# Fitting a minibinder to holo-[acyl-carrier-protein] synthase

A surface that mixes aromatic and aliphatic side chains with charged ones poses a chemical problem: a binder has to cover the nonpolar parts without stranding charges away from water or a partner. Here that surface is a largely helical site on holo-[acyl-carrier-protein] synthase from Eubacteriales, and the binder is a 74-residue miniprotein.

Target sequence: MILGIGVDSIEISRVVKAMEKEYFVHRIFTEKERAEMEHAKRRGASDFAGKEAVVKAFGTGFAGIDACEVEILRRESGAPYVTLYGAARKKAEEMGITDWKISITNTKEVATAFVIAVADDVKE

Starting binder: QSDPERIVESIVKELRMAGFSEAAAREILRRVAAQGTVEGARAVLRAELDPDDDLFIDAILAQLPRIKAYFASQ

Here is the predicted structure of the unmutated complex.
Amino acid sequence: MILGIGVDSIEISRVVKAMEKEYFVHRIFTEKERAEMEHAKRRGASDFAGKEAVVKAFGTGFAGIDACEVEILRRESGAPYVTLYGAARKKAEEMGITDWKISITNTKEVATAFVIAVADDVKE
Amino acid sequence: QSDPERIVESIVKELRMAGFSEAAAREILRRVAAQGTVEGARAVLRAELDPDDDLFIDAILAQLPRIKAYFASQ
Repeated sequence: MILGIGVDSIEISRVVKAMEKEYFVHRIFTEKERAEMEHAKRRGASDFAGKEAVVKAFGTGFAGIDACEVEILRRESGAPYVTLYGAARKKAEEMGITDWKISITNTKEVATAFVIAVADDVKE
Repeated sequence: QSDPERIVESIVKELRMAGFSEAAAREILRRVAAQGTVEGARAVLRAELDPDDDLFIDAILAQLPRIKAYFASQ
């Protein structure tokens, strides 16, 4: 069952500019996300768009949720996936969200993330 | 140190790297904390910082409750 949908597009240059600030990088990204973007700076923009899309699917934005509580990582295949912590995890539990579908695409200038919050079917 | 103190110190450190004295950086954040609305707090930051660095400004404003808590304890 689909419980929420979120989409965000953001100019990559805006995120890269903010990433020049250590404060921004450490408040927005987890340690694992920072490790993954060490050799792929544009990934920071993609991950930021993913975080925005997730909180749009909640319908709240980041009110009461820290951006680092929404973690966007890549599987070995390169496919993105969402992991939630803290208040973000509690919000998902309150909504009955059990899984996330996520897709991210970039142009040279814009990162776009699309997420679907889902509830898994109950097995009888 | 407390979570509000740690947040304010990290922002002050960043503002000092941008060329503000510690006293000036703390005064900016005190003015931010004194605003009655998020939009008022944003206006203070936009006047002092690069307004085109909007994601950095947003990241500061995301911590507004902790910034307010810090100055309430002073």

All structures and binding outcomes here are computational estimates, and none has been measured. Each round applies mutations to the template, meaning the best design so far, and is judged against it.

## Round 1: S10->F

Binder S10, in helix 1, only grazes target Y23. Replacing it with phenylalanine is predicted to be strongly deleterious. The variant has no reliable bound structure, so its contacts cannot be read. One possibility is that a rigid ring needs more room than the small serine leaves.

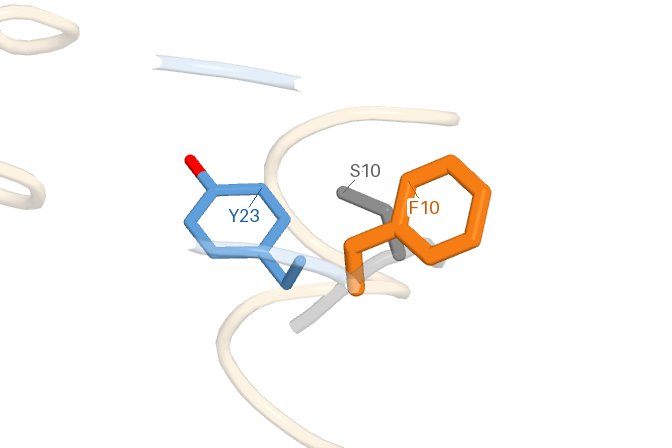
S10->F beside target Y23, with the old side chain gray, the new one orange and target residues blue, as in all close-ups. The close-ups each come from a single predicted structure, whose polar contacts are dashed; a bond that most other predictions lack is treated as absent in the text.

## Round 2: K13->R

Binder K13, also in helix 1, forms a salt bridge with target E22. Arginine is predicted to be neutral, and the template is unchanged. R13 keeps the positive charge but finds no lasting partner, which suggests that the original bridge contributes little.

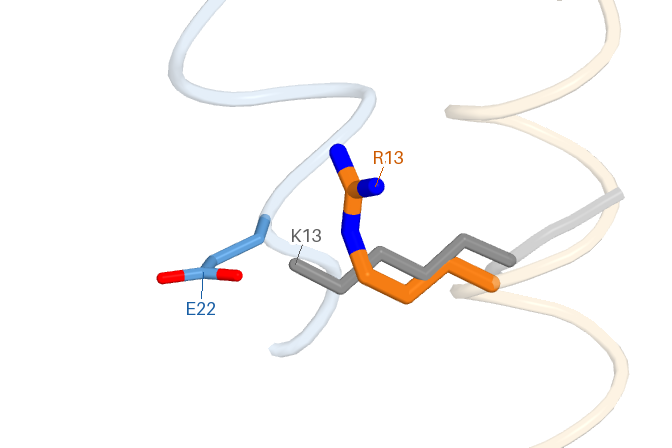
K13->R with target E22.

## Round 3: K13->F + D52->Y + D53->A

Binder K13 pairs with target E22. In the loop before helix 4, D52 brushes target K17, while D53 rests against K17 and bridges to target K21. The calculation strongly disfavors the combination, and no dependable complex emerges. Removing acids beside the target's lysines may contribute, but the mutations cannot be judged separately.

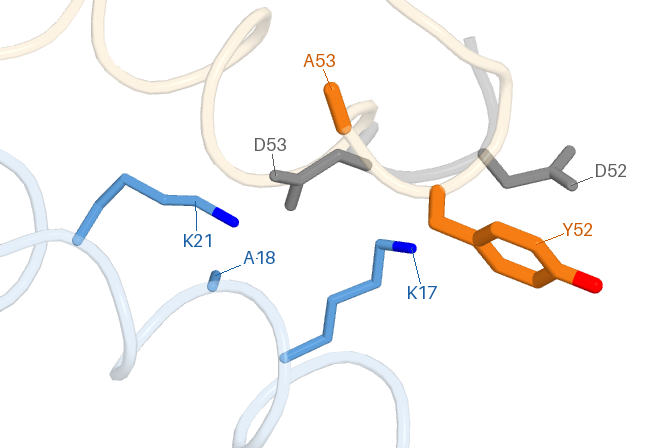
D53->A and D52->Y, overlaid on the template's pose, with target K17, A18 and K21.

## Round 4: I7->R + D53->W + I60->Y

Binder I7 in helix 1 lies against target R27, loop residue D53 meets target K17 and K21, and I60 in helix 4 touches target Y23. This set is expected to reduce affinity greatly. Its placement on the target is uncertain. Repulsion near R27, a lost salt bridge and crowding by the new rings are all plausible causes.

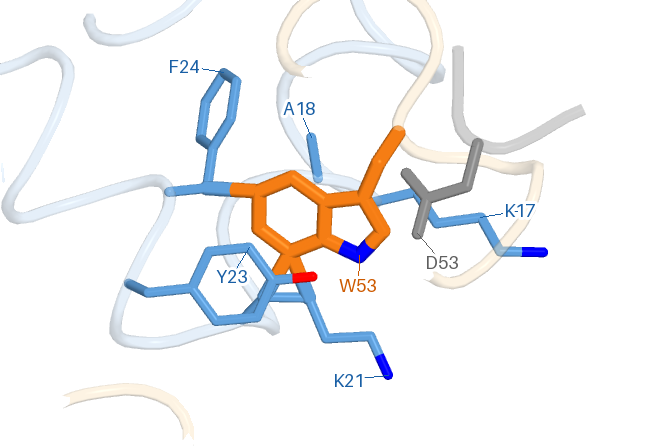
D53->W among target K17, A18, K21, Y23 and F24.

## Round 5: F20->K

Binder F20 sits in the loop after helix 1 and has no persistent contact with the target. Lysine here is predicted to be beneficial, and F20->K enters the template. K20 makes no steady contact either, so the interface does not explain the gain. A charged side chain might simply suit this loop better than a hydrophobic ring.

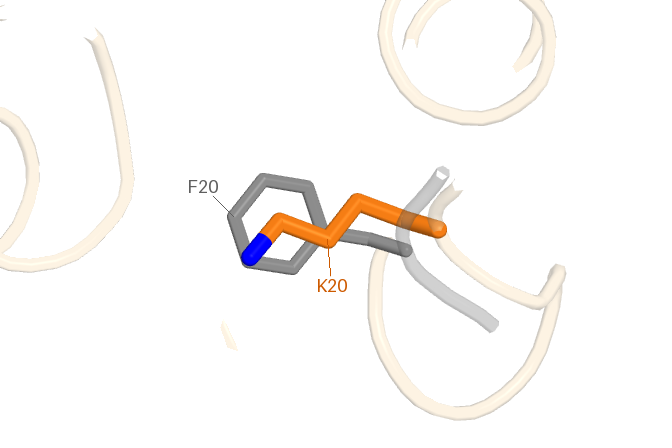
F20->K, with no target residue near enough to draw.

## Round 6: E27->D

Binder E27, in helix 2, has no regular partner on the target. The calculation is essentially indifferent to shortening it, so the template keeps glutamate. D27 has the same charge and likewise stays out of the interface, which probably accounts for the result.

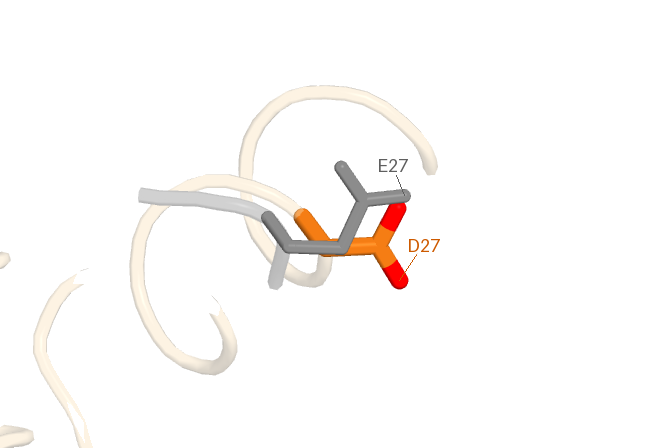
E27->D, with no target residue within drawing range.

## Round 7: E14->K + D50->R + I60->T

Binder E14, in helix 1, lies against target K21 and Y23 and hydrogen-bonds to the backbone of target E22 and Y23. Loop residue D50 bridges to target K17, and I60 contacts Y23. A large drop in affinity is expected.

The binder shifts: K14 lies against target H26 and R27, R50 approaches the like charge of target K21, and T60 only skims R27. Binder M17 gains contacts while I7, I11 and K13 lose their earlier ones. Turning acids into bases near so many basic target residues is a likely cost, although I60->T may share the blame.

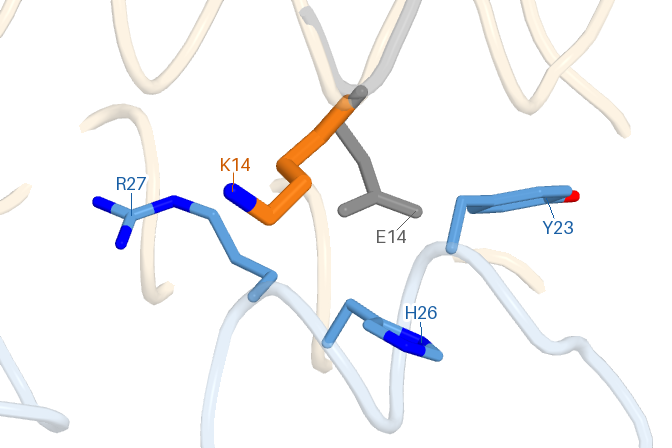
E14->K with target Y23, H26 and R27, the template overlaid on the variant's pose.

## Round 8: F56->I + A59->L + I60->L

These helix 4 residues all touch target Y23. Binder F56 also meets target K21, while A59 meets target F24 and hydrogen-bonds to Y23 through its own backbone. The trio is strongly disfavored by the calculation.

In a shifted pose, I56 adds contact with F24, L59 reaches target I28, F48 and F62, and L60 leaves the interface. Helix 1 also trades partners. Every replacement is hydrophobic, so the result suggests that shape matters on this face as well as nonpolar character.

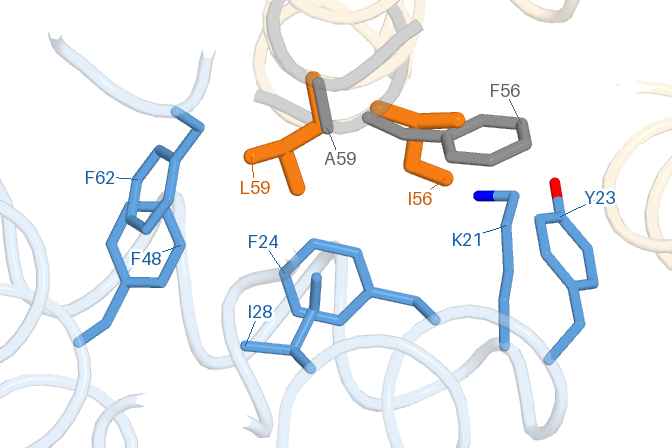
A59->L and F56->I with target K21, Y23, F24, I28, F48 and F62, the template overlaid on the variant's pose.

## Round 9: S10->L

Binder S10, with its glancing contact to target Y23, now becomes leucine. The mutation is expected to reduce affinity. L10 does settle against Y23, but binder I60 loses that ring, and binder E14 ends up near the like charge of target E22. The added bulk seems to buy local packing at the expense of the surrounding fit.

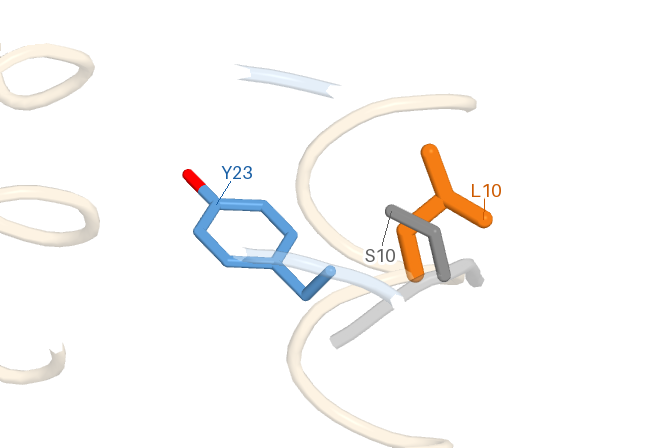
S10->L next to target Y23.

## Round 10: L55->T

Binder L55, in helix 4, nestles among target I10, R14, V15, F24 and F48, a mostly hydrophobic pocket. Threonine is predicted to be highly deleterious, and no trustworthy binding mode remains. Because this mutation comes alone, the loss belongs to position 55. A shorter, polar, beta-branched side chain probably cannot fill the space that leucine occupies.

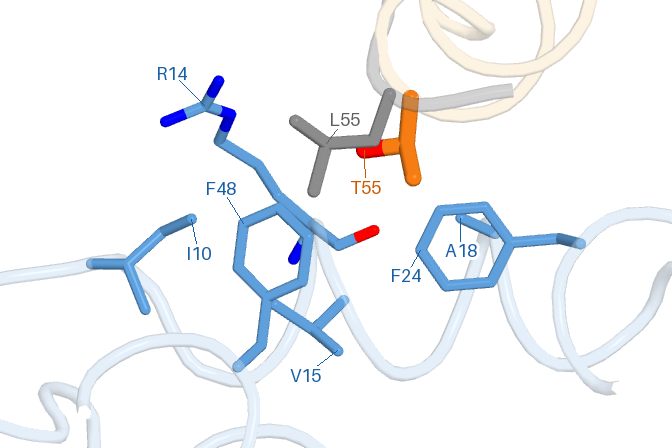
L55->T, overlaid on the template's pose, with target I10, R14, V15, A18, F24 and F48.

## Round 11: I7->R + D53->R + L55->A

Binder I7 leans on target R27, D53 pairs with target K21, and L55 occupies the pocket by target F24. The calculation weighs heavily against these mutations and cannot place the binder with confidence. Given round 10, truncating L55 could be enough, and the arginines may add repulsion from the target's basic residues.

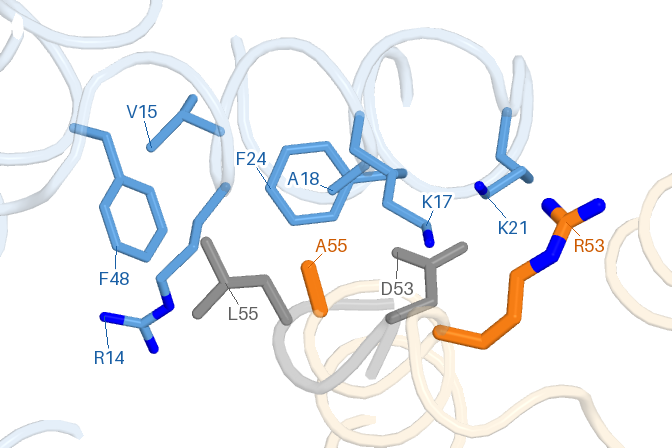
L55->A and D53->R, overlaid on the template's pose, with target residues including R14, K17, K21 and F24.

## Round 12: S10->W

Tryptophan replaces binder S10, which makes only marginal contact with target Y23. Affinity is expected to fall sharply. W10 spreads across target Y23, H26 and R27, while binder I60 again loses Y23. Taken with phenylalanine and leucine, this suggests that bulk at position 10 disturbs the fit even when it adds contacts.

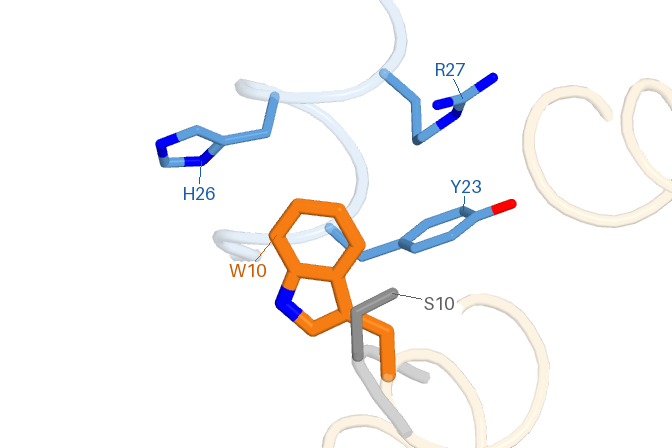
S10->W with target Y23, H26 and R27.

## Round 13: D52->E + D53->S + L55->R

Binder D52 skims target K17, D53 engages target K17 and K21, and L55 fills the hydrophobic pocket. Together the mutations are predicted to be severely deleterious, leaving no credible complex to inspect. Burying arginine's charge among nonpolar groups is a likely penalty, perhaps compounded by removing the acid that pairs with K21.

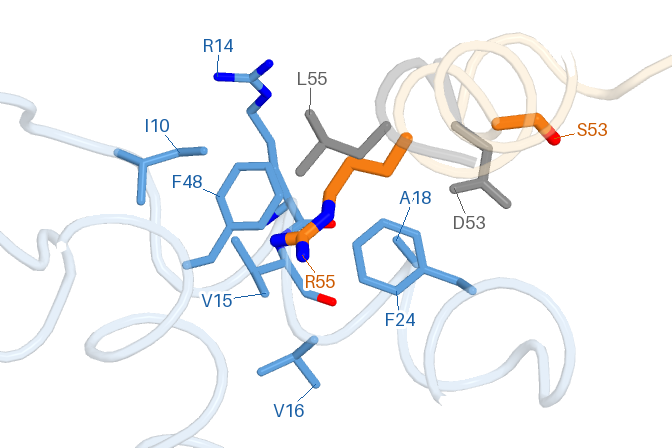
L55->R and D53->S, overlaid on the template's pose, with target residues including I10, R14, V15, F24 and F48.

## Round 14: A59->G

Binder A59 fits against target Y23 and F24, with a hydrogen bond from its backbone to Y23. Deleting its methyl group is strongly disfavored by the calculation, and the bound arrangement becomes uncertain. Glycine could still make that hydrogen bond, so the likelier causes are lost packing and glycine's tendency to destabilize helices.

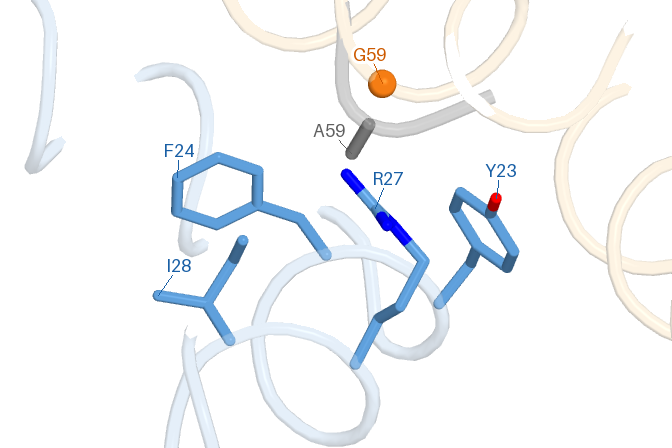
A59->G with target Y23, F24, R27 and I28.

## Round 15: I11->L + G36->P + D58->E

Binder I11, in helix 1, rests on target Y23. Neither G36, in a loop, nor D58, in helix 4, contacts the target consistently. This combination is expected to enhance affinity greatly, and all three mutations join F20->K in the template.

The binder adopts a different pose, with L11 against target R27. Binder S10 now hydrogen-bonds to R27, R6 bridges to target E69, and I7 moves from R27 to target D66. Binder K13 gives up its bridge to target E22, and E14 leaves target K21. P36 and E58 still have no steady target contact.

Leucine's shape may encourage the new seating of helix 1. Proline may also stiffen its loop, and glutamate generally suits a helix better than aspartate, so none can be given sole credit.

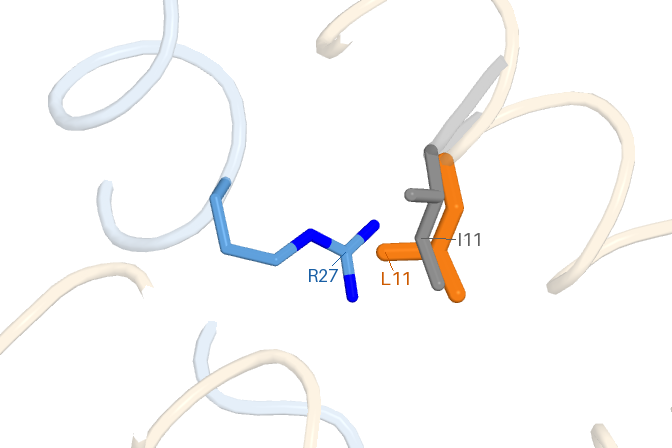
I11->L with target R27, the previous template overlaid on the variant's pose.

## Round 16: I7->A + E14->A + M17->E

In helix 1 of the new template, I7 touches target D66, and E14 hydrogen-bonds to target H26 and bridges to target R27. Binder M17 lies across target E22, Y23 and H26. The set is predicted to be deleterious.

A7 loses contact and A14 only brushes Y23 and R27, although E17 still meets Y23 and hydrogen-bonds to H26. The bridges from binder R6 to target E69 and from binder D52 to target K21 disappear, as does binder K13's contact with H26. The new hydrogen bond apparently cannot repay these losses.

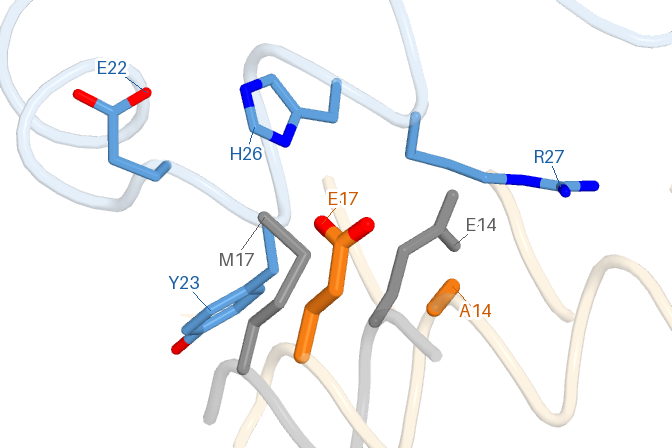
M17->E and E14->A with target E22, Y23, H26 and R27.

## Round 17: D52->Q + L55->H + A62->H

Binder D52 pairs with target K21. In helix 4, L55 sits against target R14, V15 and F24, and A62 touches target F62. The calculation strongly disfavors the variant and yields no reliable pose. Polar histidine rings may fit these nonpolar contacts poorly, and glutamine cannot form the salt bridge, but their separate effects are unknown.

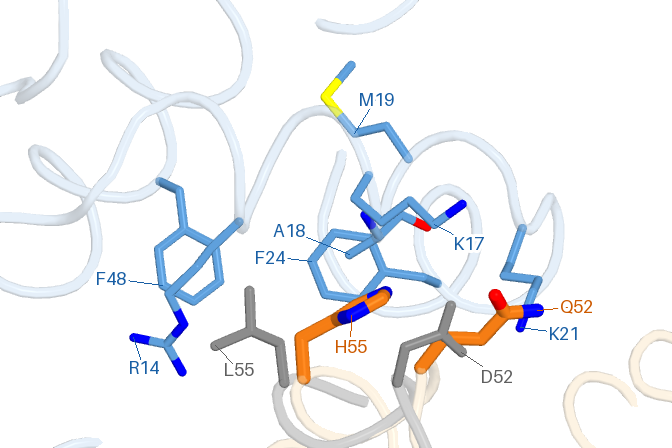
L55->H and D52->Q, overlaid on the template's pose, with target residues including R14, K17, K21, F24 and F48.

## The design with I11->L + F20->K + G36->P + D58->E

The best design overall is the template from round 15. It is predicted to be far better than the starting binder, and its interface is modelled with confidence.

Final binder: QSDPERIVESLVKELRMAGKSEAAAREILRRVAAQPTVEGARAVLRAELDPDDDLFIEAILAQLPRIKAYFASQ

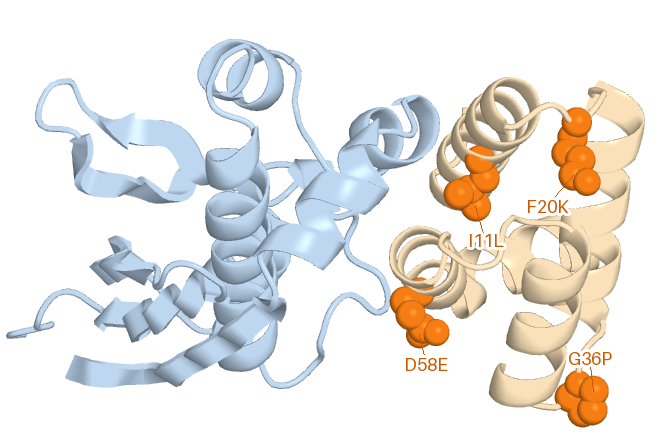
The whole final complex, with the target pale blue, the binder pale orange and side chains that differ from the start as orange spheres.

## What this target wants from a binder

The predictions favor a closely fitted nonpolar face on helix 4. Binder L55 meets target R14, V15 and F24, F56 covers target Y23, F24 and R27, and the small A59 and A62 sit against target R27 and F62, respectively. Leucine at 55 and alanine at 59 have the clearest support, from single mutations tested in the earlier pose.

Around that face, the favored design offers complementary charges. Binder D50, D52 and D53 gather at target K21, D54 pairs with target R14, and R6 with target E69. On helix 1, a small polar S10, an aliphatic L11 and an acidic E14 converge on target R27. The predictions also favor K20 outside the interface, and P36 and E58 as a package with L11.

They argue against bulk at binder position 10, a short or polar residue at 55, and glycine at 59. Replacing the acids that face the target's basic residues is also disfavored, although that evidence comes only from combined mutations.